Mutations in a minibinder against a Coriobacteriia acyl-CoA thioesterase

Target, acyl-CoA thioesterase from Coriobacteriia (possibly a single domain): MIGCYDIDVRYGETDSMGVVYHGNYALYFEDARTKFLAELGFSYADMERDGLMAPIVELNVSYRTPLRYGDVARVVVYISKLTPVRVTYAYEVYRKGMDVASEKPCATGETTVCCVDASTFQPVSMKRATPALYERYVQAKRDADAQRGAEGSGVSSCGRGERNGVAQS

Starting binder: GAAAPRAFARLRLRLLRFLRELSDRLPFSGATSITIRMRFVGNFLILYVTVENGNEKDEYYFLFAPDEDDDS

Computed backbone of the complex, before any changes:
């Protein structure tokens, strides 16, 4: 599964020139990741009720061109790495209206999330602790790998299904 | 129970404040990246922040002591 979510840039996320602060891109990743997880039928709140937490253990953002107030951030998200203990999400951020097939993203990044026991804060296997979620992650990664591999490039392959079939009409 | 959400909120606020201050000194250059890694060493939480801007690389470290109690 490759997710594609539009997020409005808010005034409070920008500096005096209307440029989004570097740190606020992580919030766009968080919003996209939360929506991606919801499409799989899960939430971080459900995990917490089950005695699990999903802290981020690594975050990377690479910045190419700025987003500005008034833009809509189009965030593409998919699972790039998966183990029983960790999930790595990859992100590409576009401004709505860009040609994602031919233009480079405004920013890219990754987040790695570790599944832990909420009381001990020690890593636990999702395969053991939340097998239903883990199986959905496995399938989502397989589908993303197949779609990316078939087209030979990342984001241009993901835009076909979700942007053209539902939200644009 | 609820100590983890409070600890996460405090960490989030400190990190966002730091990144905002960094953004004020680090104009958008088209070749900037920020990497944050979190590592537990014993009972301590260490955040490693790497900022790359062109050929320049700056590294920052934040050490967080364990919360005294999470039973509230």
């Amino acid at each position: 599964m490759i997710g594609c979510y539009d997020i409005d840039v808010r005034y409070g996320e920008t500096d005096s020139m209307g440029v989004v602060y570097h740190g606020n891109y992580a919030l766009y990743f968080e919003d996209a990741r939360t929506k991606f997880l919801a499409e799989l039928g899960f939430s971080y709140a459900d995990m917490e009720r089950d005695g699990l937490m999903a802290p981020i253990v690594e975050l990377n953002v690479s910045y190419r061109t700025p987003l500005r107030y008034g833009d809509v951030a189009r965030v593409v998200v998919y699972i790039s790495k998966l183990t029983p203990v960790r999930v790595t999400y990859a992100y590409e951020v576009y401004r709505k209206g860009m040609d994602v097939a031919s233009e480079k993203p405004c920013a890219t990044g990754e987040t790695t999330v570790c599944c832990v026991d909420a009381s001990t804060f020690q890593p636990v296997s999702m395969k053991r602790a939340t097998p239903a979620l883990y199986e959905r992650y496995v399938q989502a990664k397989r589908d993303a790998d197949a779609q990316r591999g078939a087209e030979g490039s990342g984001v241009s392959s993901c835009g076909r299904g979700e942007r053209n079939g539902v939200a644009q009409s | 129970g609820a100590a983890a959400p409070r600890a996460f909120a405090r960490l989030r606020l400190r990190l966002l404040r730091f990144l905002r201050e960094l953004s004020d000194r680090l104009p958008f250059s088209g070749a900037t990246s920020i990497t944050i890694r979190m590592r537990f060493v014993g009972n301590f939480l260490i955040l490693y922040v790497t900022v790359e801007n062109g050929n320049e690389k700056d590294e920052y470290y934040f050490l967080f002591a364990p919360d005294e109690d999470d039973d509230s």

All structures and binding effects here are model predictions, and experiments might show otherwise.

(1) For the G30T/R37K candidate, we would expect binding on par with the starting parent sequence, which is retained. Lys37, on the binder's first strand, rests against target Glu58 as arginine did, preserving the positive charge. Loop residue Gly30 only grazed the target, and threonine makes no lasting contact.

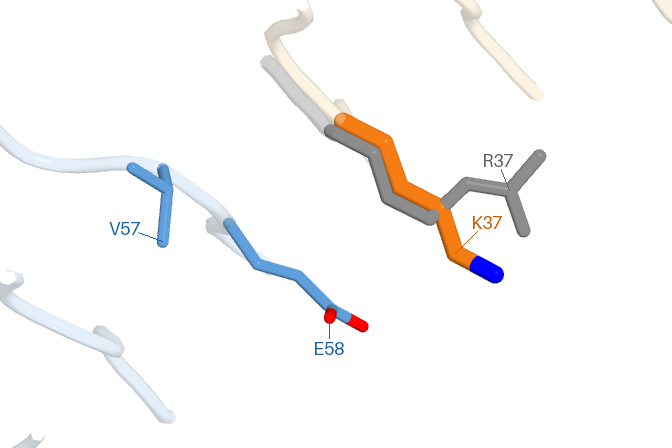
R37K beside target Val57 and Glu58, with the old side chain gray, the new one orange and target residues blue. In every panel, a dashed line is a polar contact in that particular model; only those that persist from model to model count as bonds in the text.

(2) With A4E/S23P/F28L/T35F applied, predicted binding is reduced, and the candidate is dropped. No reliable binding position emerges. In the parent sequence, Ala4 touches target Met53, Phe28 lies against target His22 and nearby residues, and Ser23 and Thr35 hydrogen-bond to target His22 and Asn60, respectively. Proline and phenylalanine cannot make those bonds, and proline may also distort the binder's helix.

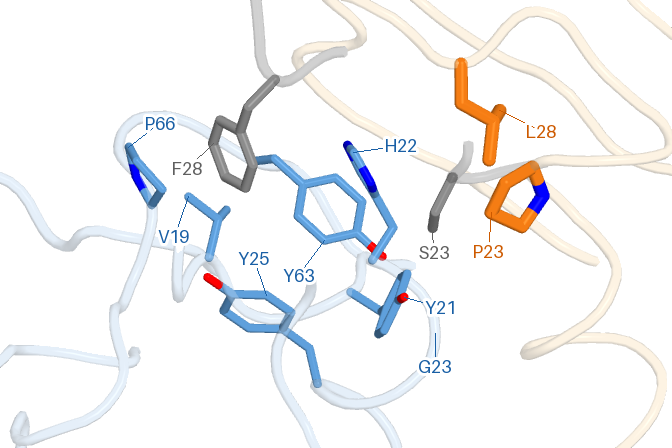
F28L and S23P near target Tyr21, His22 and Tyr63, with the candidate laid onto the parent's pose.

(3) Computed binding for F8Y/F28I is tighter, and this becomes the parent sequence. Helix residue Phe8 had no stable contact, whereas Tyr8 meets target Met53, Pro55 and Phe121, a largely nonpolar patch suited to an aromatic ring. Ile28 keeps only target His22 from phenylalanine's broad footprint. The binder also shifts, so neither mutation can be credited alone.

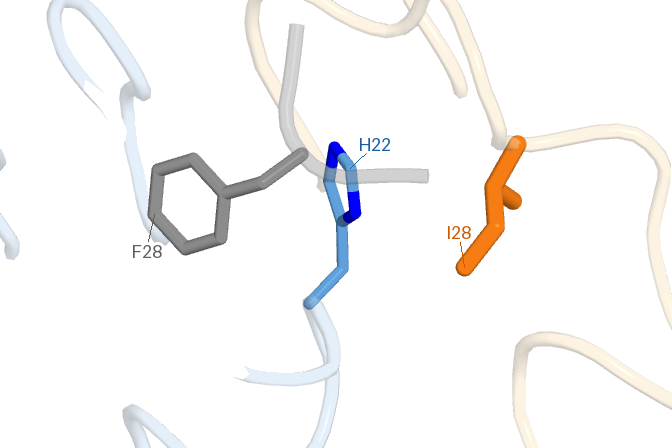
F28I beside target His22, with the old binder laid onto the new pose.

(4) For S23D/M38P, we would expect much stronger binding, and both mutations are carried forward. After the shift, Ser23 touched only target Tyr21. Asp23 also hydrogen-bonds to target His22 and its backbone, plausibly anchoring this end of the binder's helix. Strand residue Pro38 stays against target Val57 but gives up methionine's backbone hydrogen bond there and its contact with target Ile56. The gain apparently outweighs these losses.

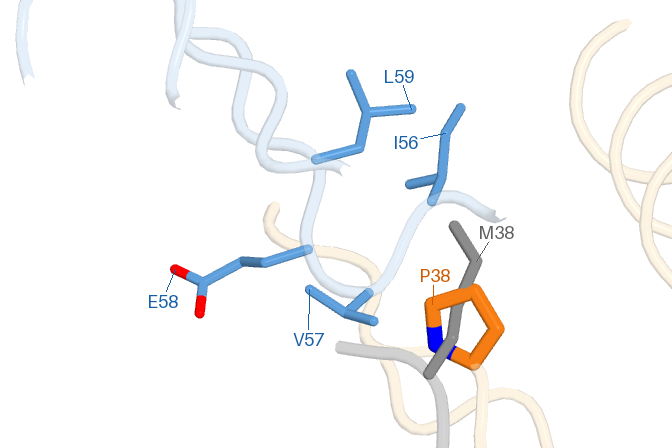
M38P alongside target Ile56, Val57, Glu58 and Leu59.

(5) With L22R/P38E applied, predicted binding is sharply reduced, and the parent sequence stands. The model finds no dependable placement for the binder. Helix residue Leu22 lay against target His22 and Gly23, and Pro38 against target Val57. Introducing charges at these close contacts probably costs both packing and desolvation energy.

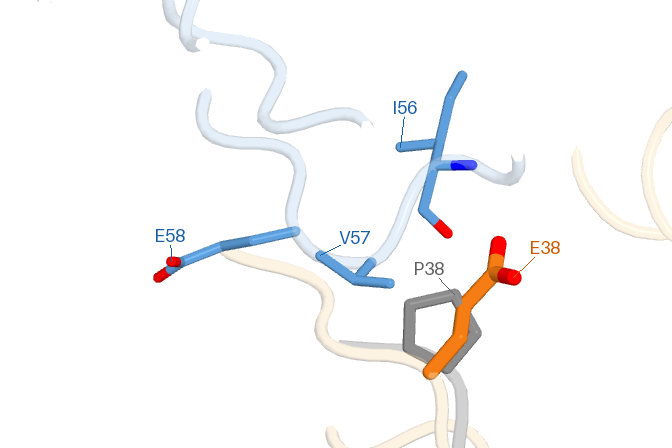
P38E near target Ile56, Val57 and Glu58.

(6) Computed binding for A4M/L22I is essentially unaltered, so neither mutation is kept. Ala4 sat against target Ser119, Thr120 and Phe121, while Met4 merely brushes target Met53. Ile22 loses target His22 and only skims target Gly23. Both helix positions seem to tolerate another nonpolar residue despite looser contact.

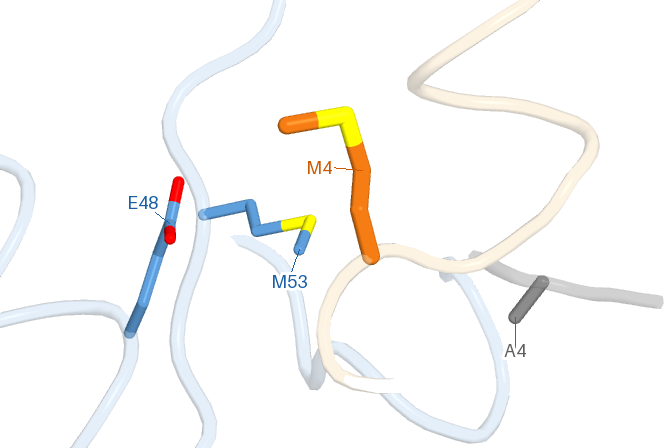
A4M near target Glu48 and Met53, with the old binder laid onto the new pose.

(7) For R12E/L19I, we would expect weaker binding, and the candidate is discarded. Helix residue Arg12 formed a salt bridge with target Glu48, whereas Glu12 sits near the like charge of target Glu30. Ile19 preserves leucine's contacts with target Ala26 and Leu59 and adds target Gly23, making the charge reversal the likelier cause.

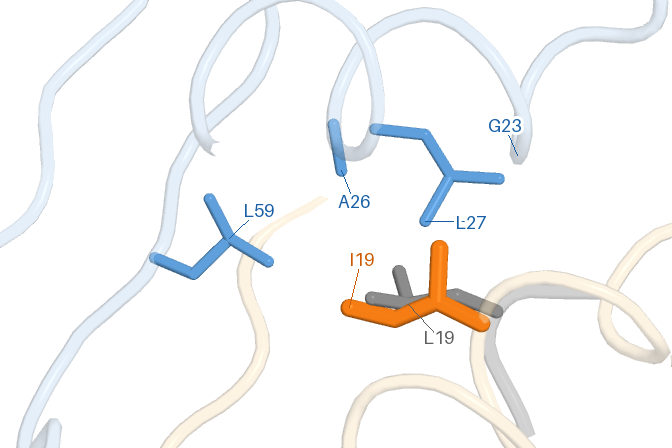
L19I among target Gly23, Ala26, Leu27 and Leu59.

(8) With P5R/R14S/S29E/A31V applied, predicted binding is enhanced, giving a new parent sequence. In the binder's loop, Ala31 grazed target Tyr63, while the larger Val31 settles against target His22. Binder Ser33 gains hydrogen bonds to target Asn60 and the Val61 backbone. Arg5 touches target Met53 more lightly than proline did, and positions 14 and 29 remain without stable contacts. The individual contributions are unresolved.

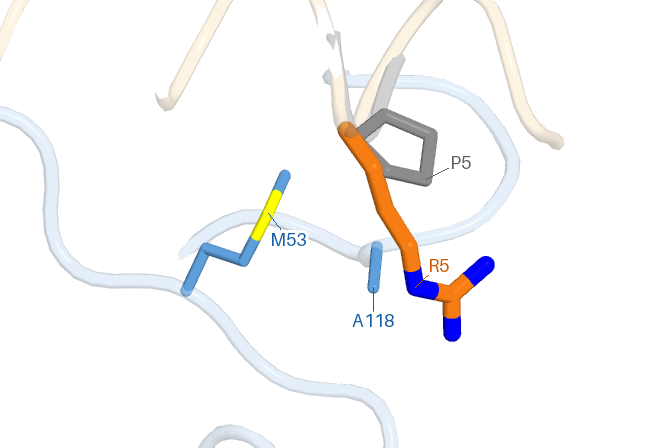
P5R near target Met53 and Ala118.

(9) Computed binding for A7I/L19G is much weaker, and the candidate is rejected. Leu19 covered target Gly23, Ala26 and Leu59, which glycine largely leaves exposed. Glycine may also destabilize the binder's helix. Ile7 reaches target Phe121, where alanine had no steady contact, but any benefit is evidently insufficient.

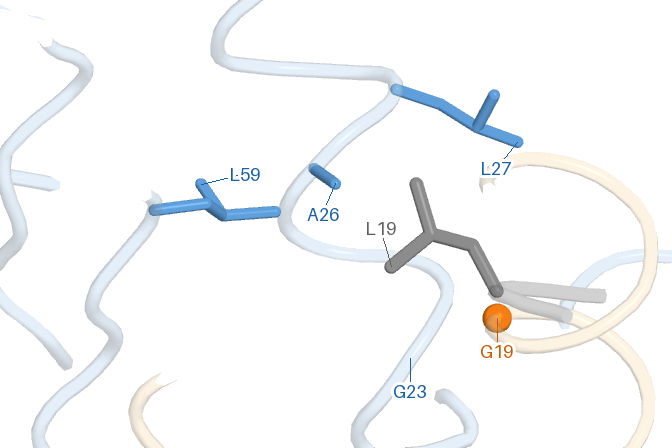
L19G facing target Gly23, Ala26, Leu27 and Leu59.

(10) For Y8I/L15M/D23H/I36V, we would expect far weaker binding, and the parent sequence is kept. Ile8 retains target Met53 and Phe121 but loses tyrosine's reach to target Glu48, Ala54 and Pro55. His23 lacks aspartate's hydrogen bonds to target His22. These losses seem more important than the move of residue 15 from target Ile56 to Leu59, or the shortening of residue 36, which keeps its backbone bond to target Leu59.

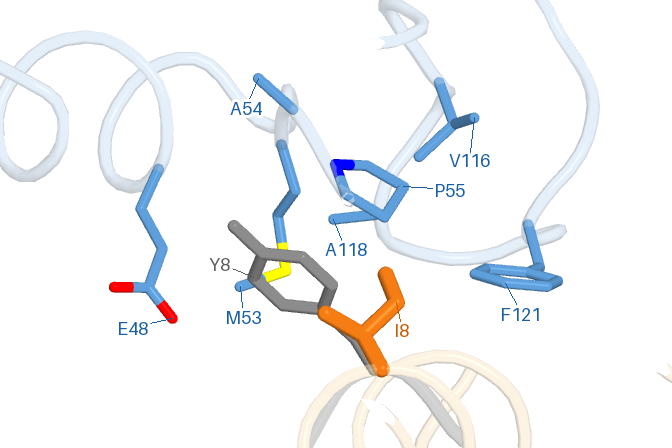
Y8I with target Glu48, Met53, Ala54, Pro55 and Phe121.

(11) With N55G/E56R applied, predicted binding is maintained, and the parent sequence is unchanged. Neither the binder's loop position 55 nor its third-strand position 56 engages the target before or after, which probably explains why even a charge reversal is tolerated.

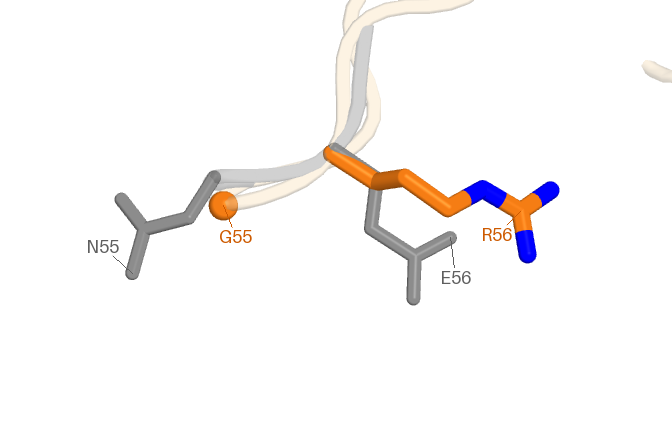
N55G and E56R, with no target residue close enough to draw.

(12) Computed binding for F40V/P66V is weaker, and the candidate is set aside. Phe40, on the binder's first strand, lay against target Phe121, which the shorter valine scarcely reaches. Loop position 66 has no stable contact in either form, so the lost aromatic packing is the probable cause.

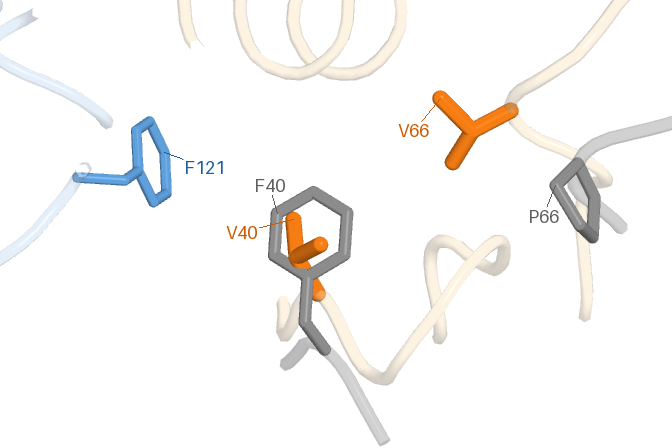
F40V and P66V, with target Phe121.

(13) For A7I/L47A, we would expect much weaker binding, and neither mutation is adopted. Neither position holds a target contact before or after, so direct contacts do not explain the result. Elsewhere, binder Tyr8 loses target Met53 and Ala54, and binder Leu15 loses target Ile56. Shortening Leu47 on the second strand may disturb the binder's core, although Ile7, also present in candidate 9, could contribute.

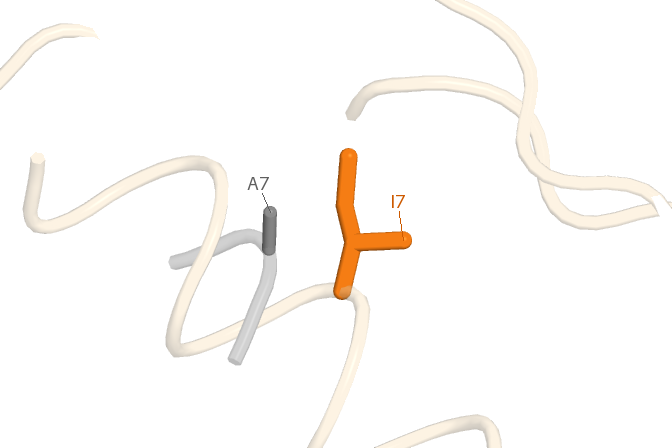
A7I, with the old binder laid onto the new pose and no target residue close enough to draw.

(14) With L15I/D69P applied, predicted binding is about the same, and the parent sequence remains. Ile15 sits against target Ile56 as leucine did, consistent with their similar size and hydrophobicity. Position 69, in the binder's tail, has no lasting target contact either way.

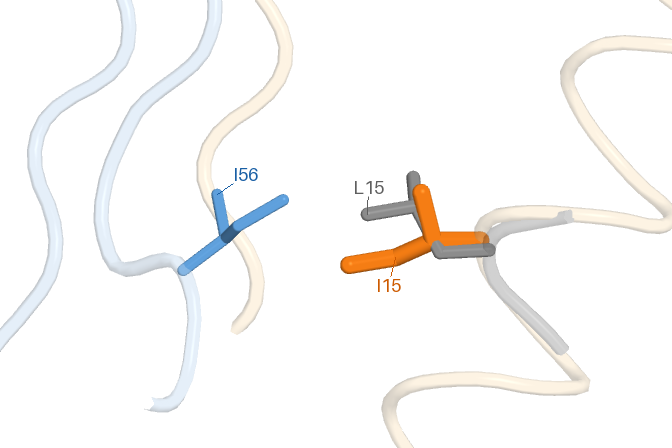
L15I beside target Ile56.

(15) Computed binding for D23R/P38E is far weaker, and the candidate is dropped. Arg23 touches target Tyr21 but forfeits aspartate's hydrogen bonds to target His22, as histidine did. Glu38 restores the backbone bond to target Val57 but loses proline's packing there. Its charge, close in sequence to target Glu58's contact site, may also be unfavorable.

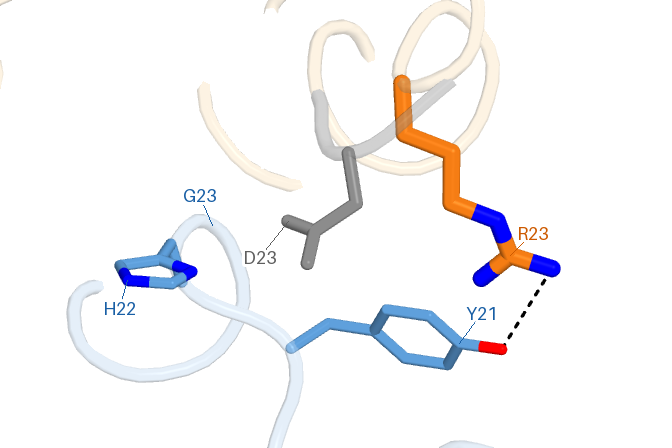
D23R near target Tyr21, His22 and Gly23.

(16) For L15I/L22I/R39Y/F40V, we would expect much weaker binding, and the candidate is not kept. Tyr39 loses arginine's hydrogen bond to the target Val57 backbone, Val40 leaves target Phe121, and Ile15 leaves target Ile56. Ile22 still meets target Gly23. Both isoleucines were tolerated in earlier candidates, which points to the strand mutations or to cumulative losses.

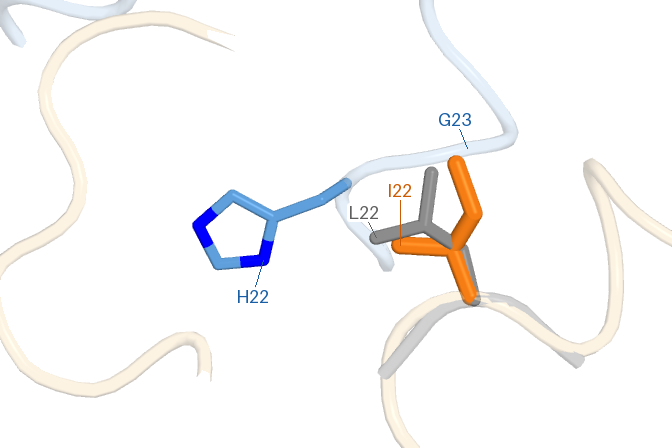
L22I beside target His22 and Gly23.

The best design is candidate 8, carrying P5R/F8Y/R14S/S23D/F28I/S29E/A31V/M38P. Its interface is modelled with confidence, and its predicted binding is far stronger than that of the starting binder.

Final binder: GAAARRAYARLRLSLLRFLRELDDRLPIEGVTSITIRPRFVGNFLILYVTVENGNEKDEYYFLFAPDEDDDS

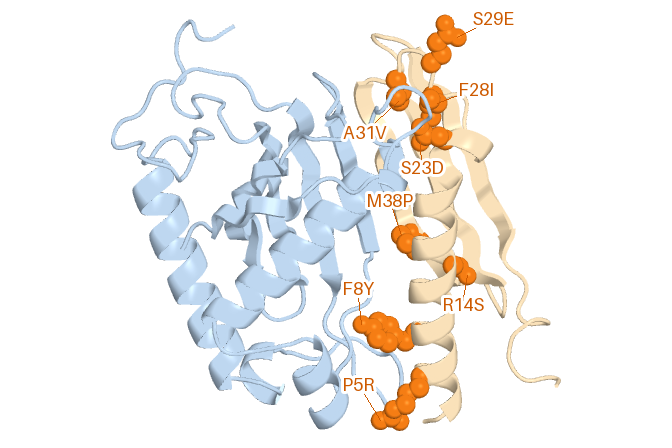
The whole final complex, with the target pale blue, the binder pale orange and side chains that differ from the start as orange spheres.

The predictions favor a binder that pairs a strand with the target and lays a helix alongside. Binder residues 32, 34 and 36 make backbone hydrogen bonds to target Tyr63, Val61 and Leu59. Small hydroxyl side chains at 33 and 35 suit target Asn60, a positive charge at 37 suits target Glu58, and Arg39 bonds to the target Val57 backbone. Proline fits at 38, and an aromatic ring at 40 covers target Phe121.

Along the helix, the models prefer tyrosine at 8 for the target patch of Met53, Pro55 and Phe121, arginine at 12 for target Glu48, and sizeable aliphatic residues at 15, 19 and 22. Aspartate at 23 hydrogen-bonds to target His22, which the binder's Ile28 and Val31 also contact.

Because mutations were always combined, the features to avoid are inferred: negative charge at 12 or 38, arginine at 22, proline or bulky side chains at 23, and smaller residues at 8, 19, 40 or 47.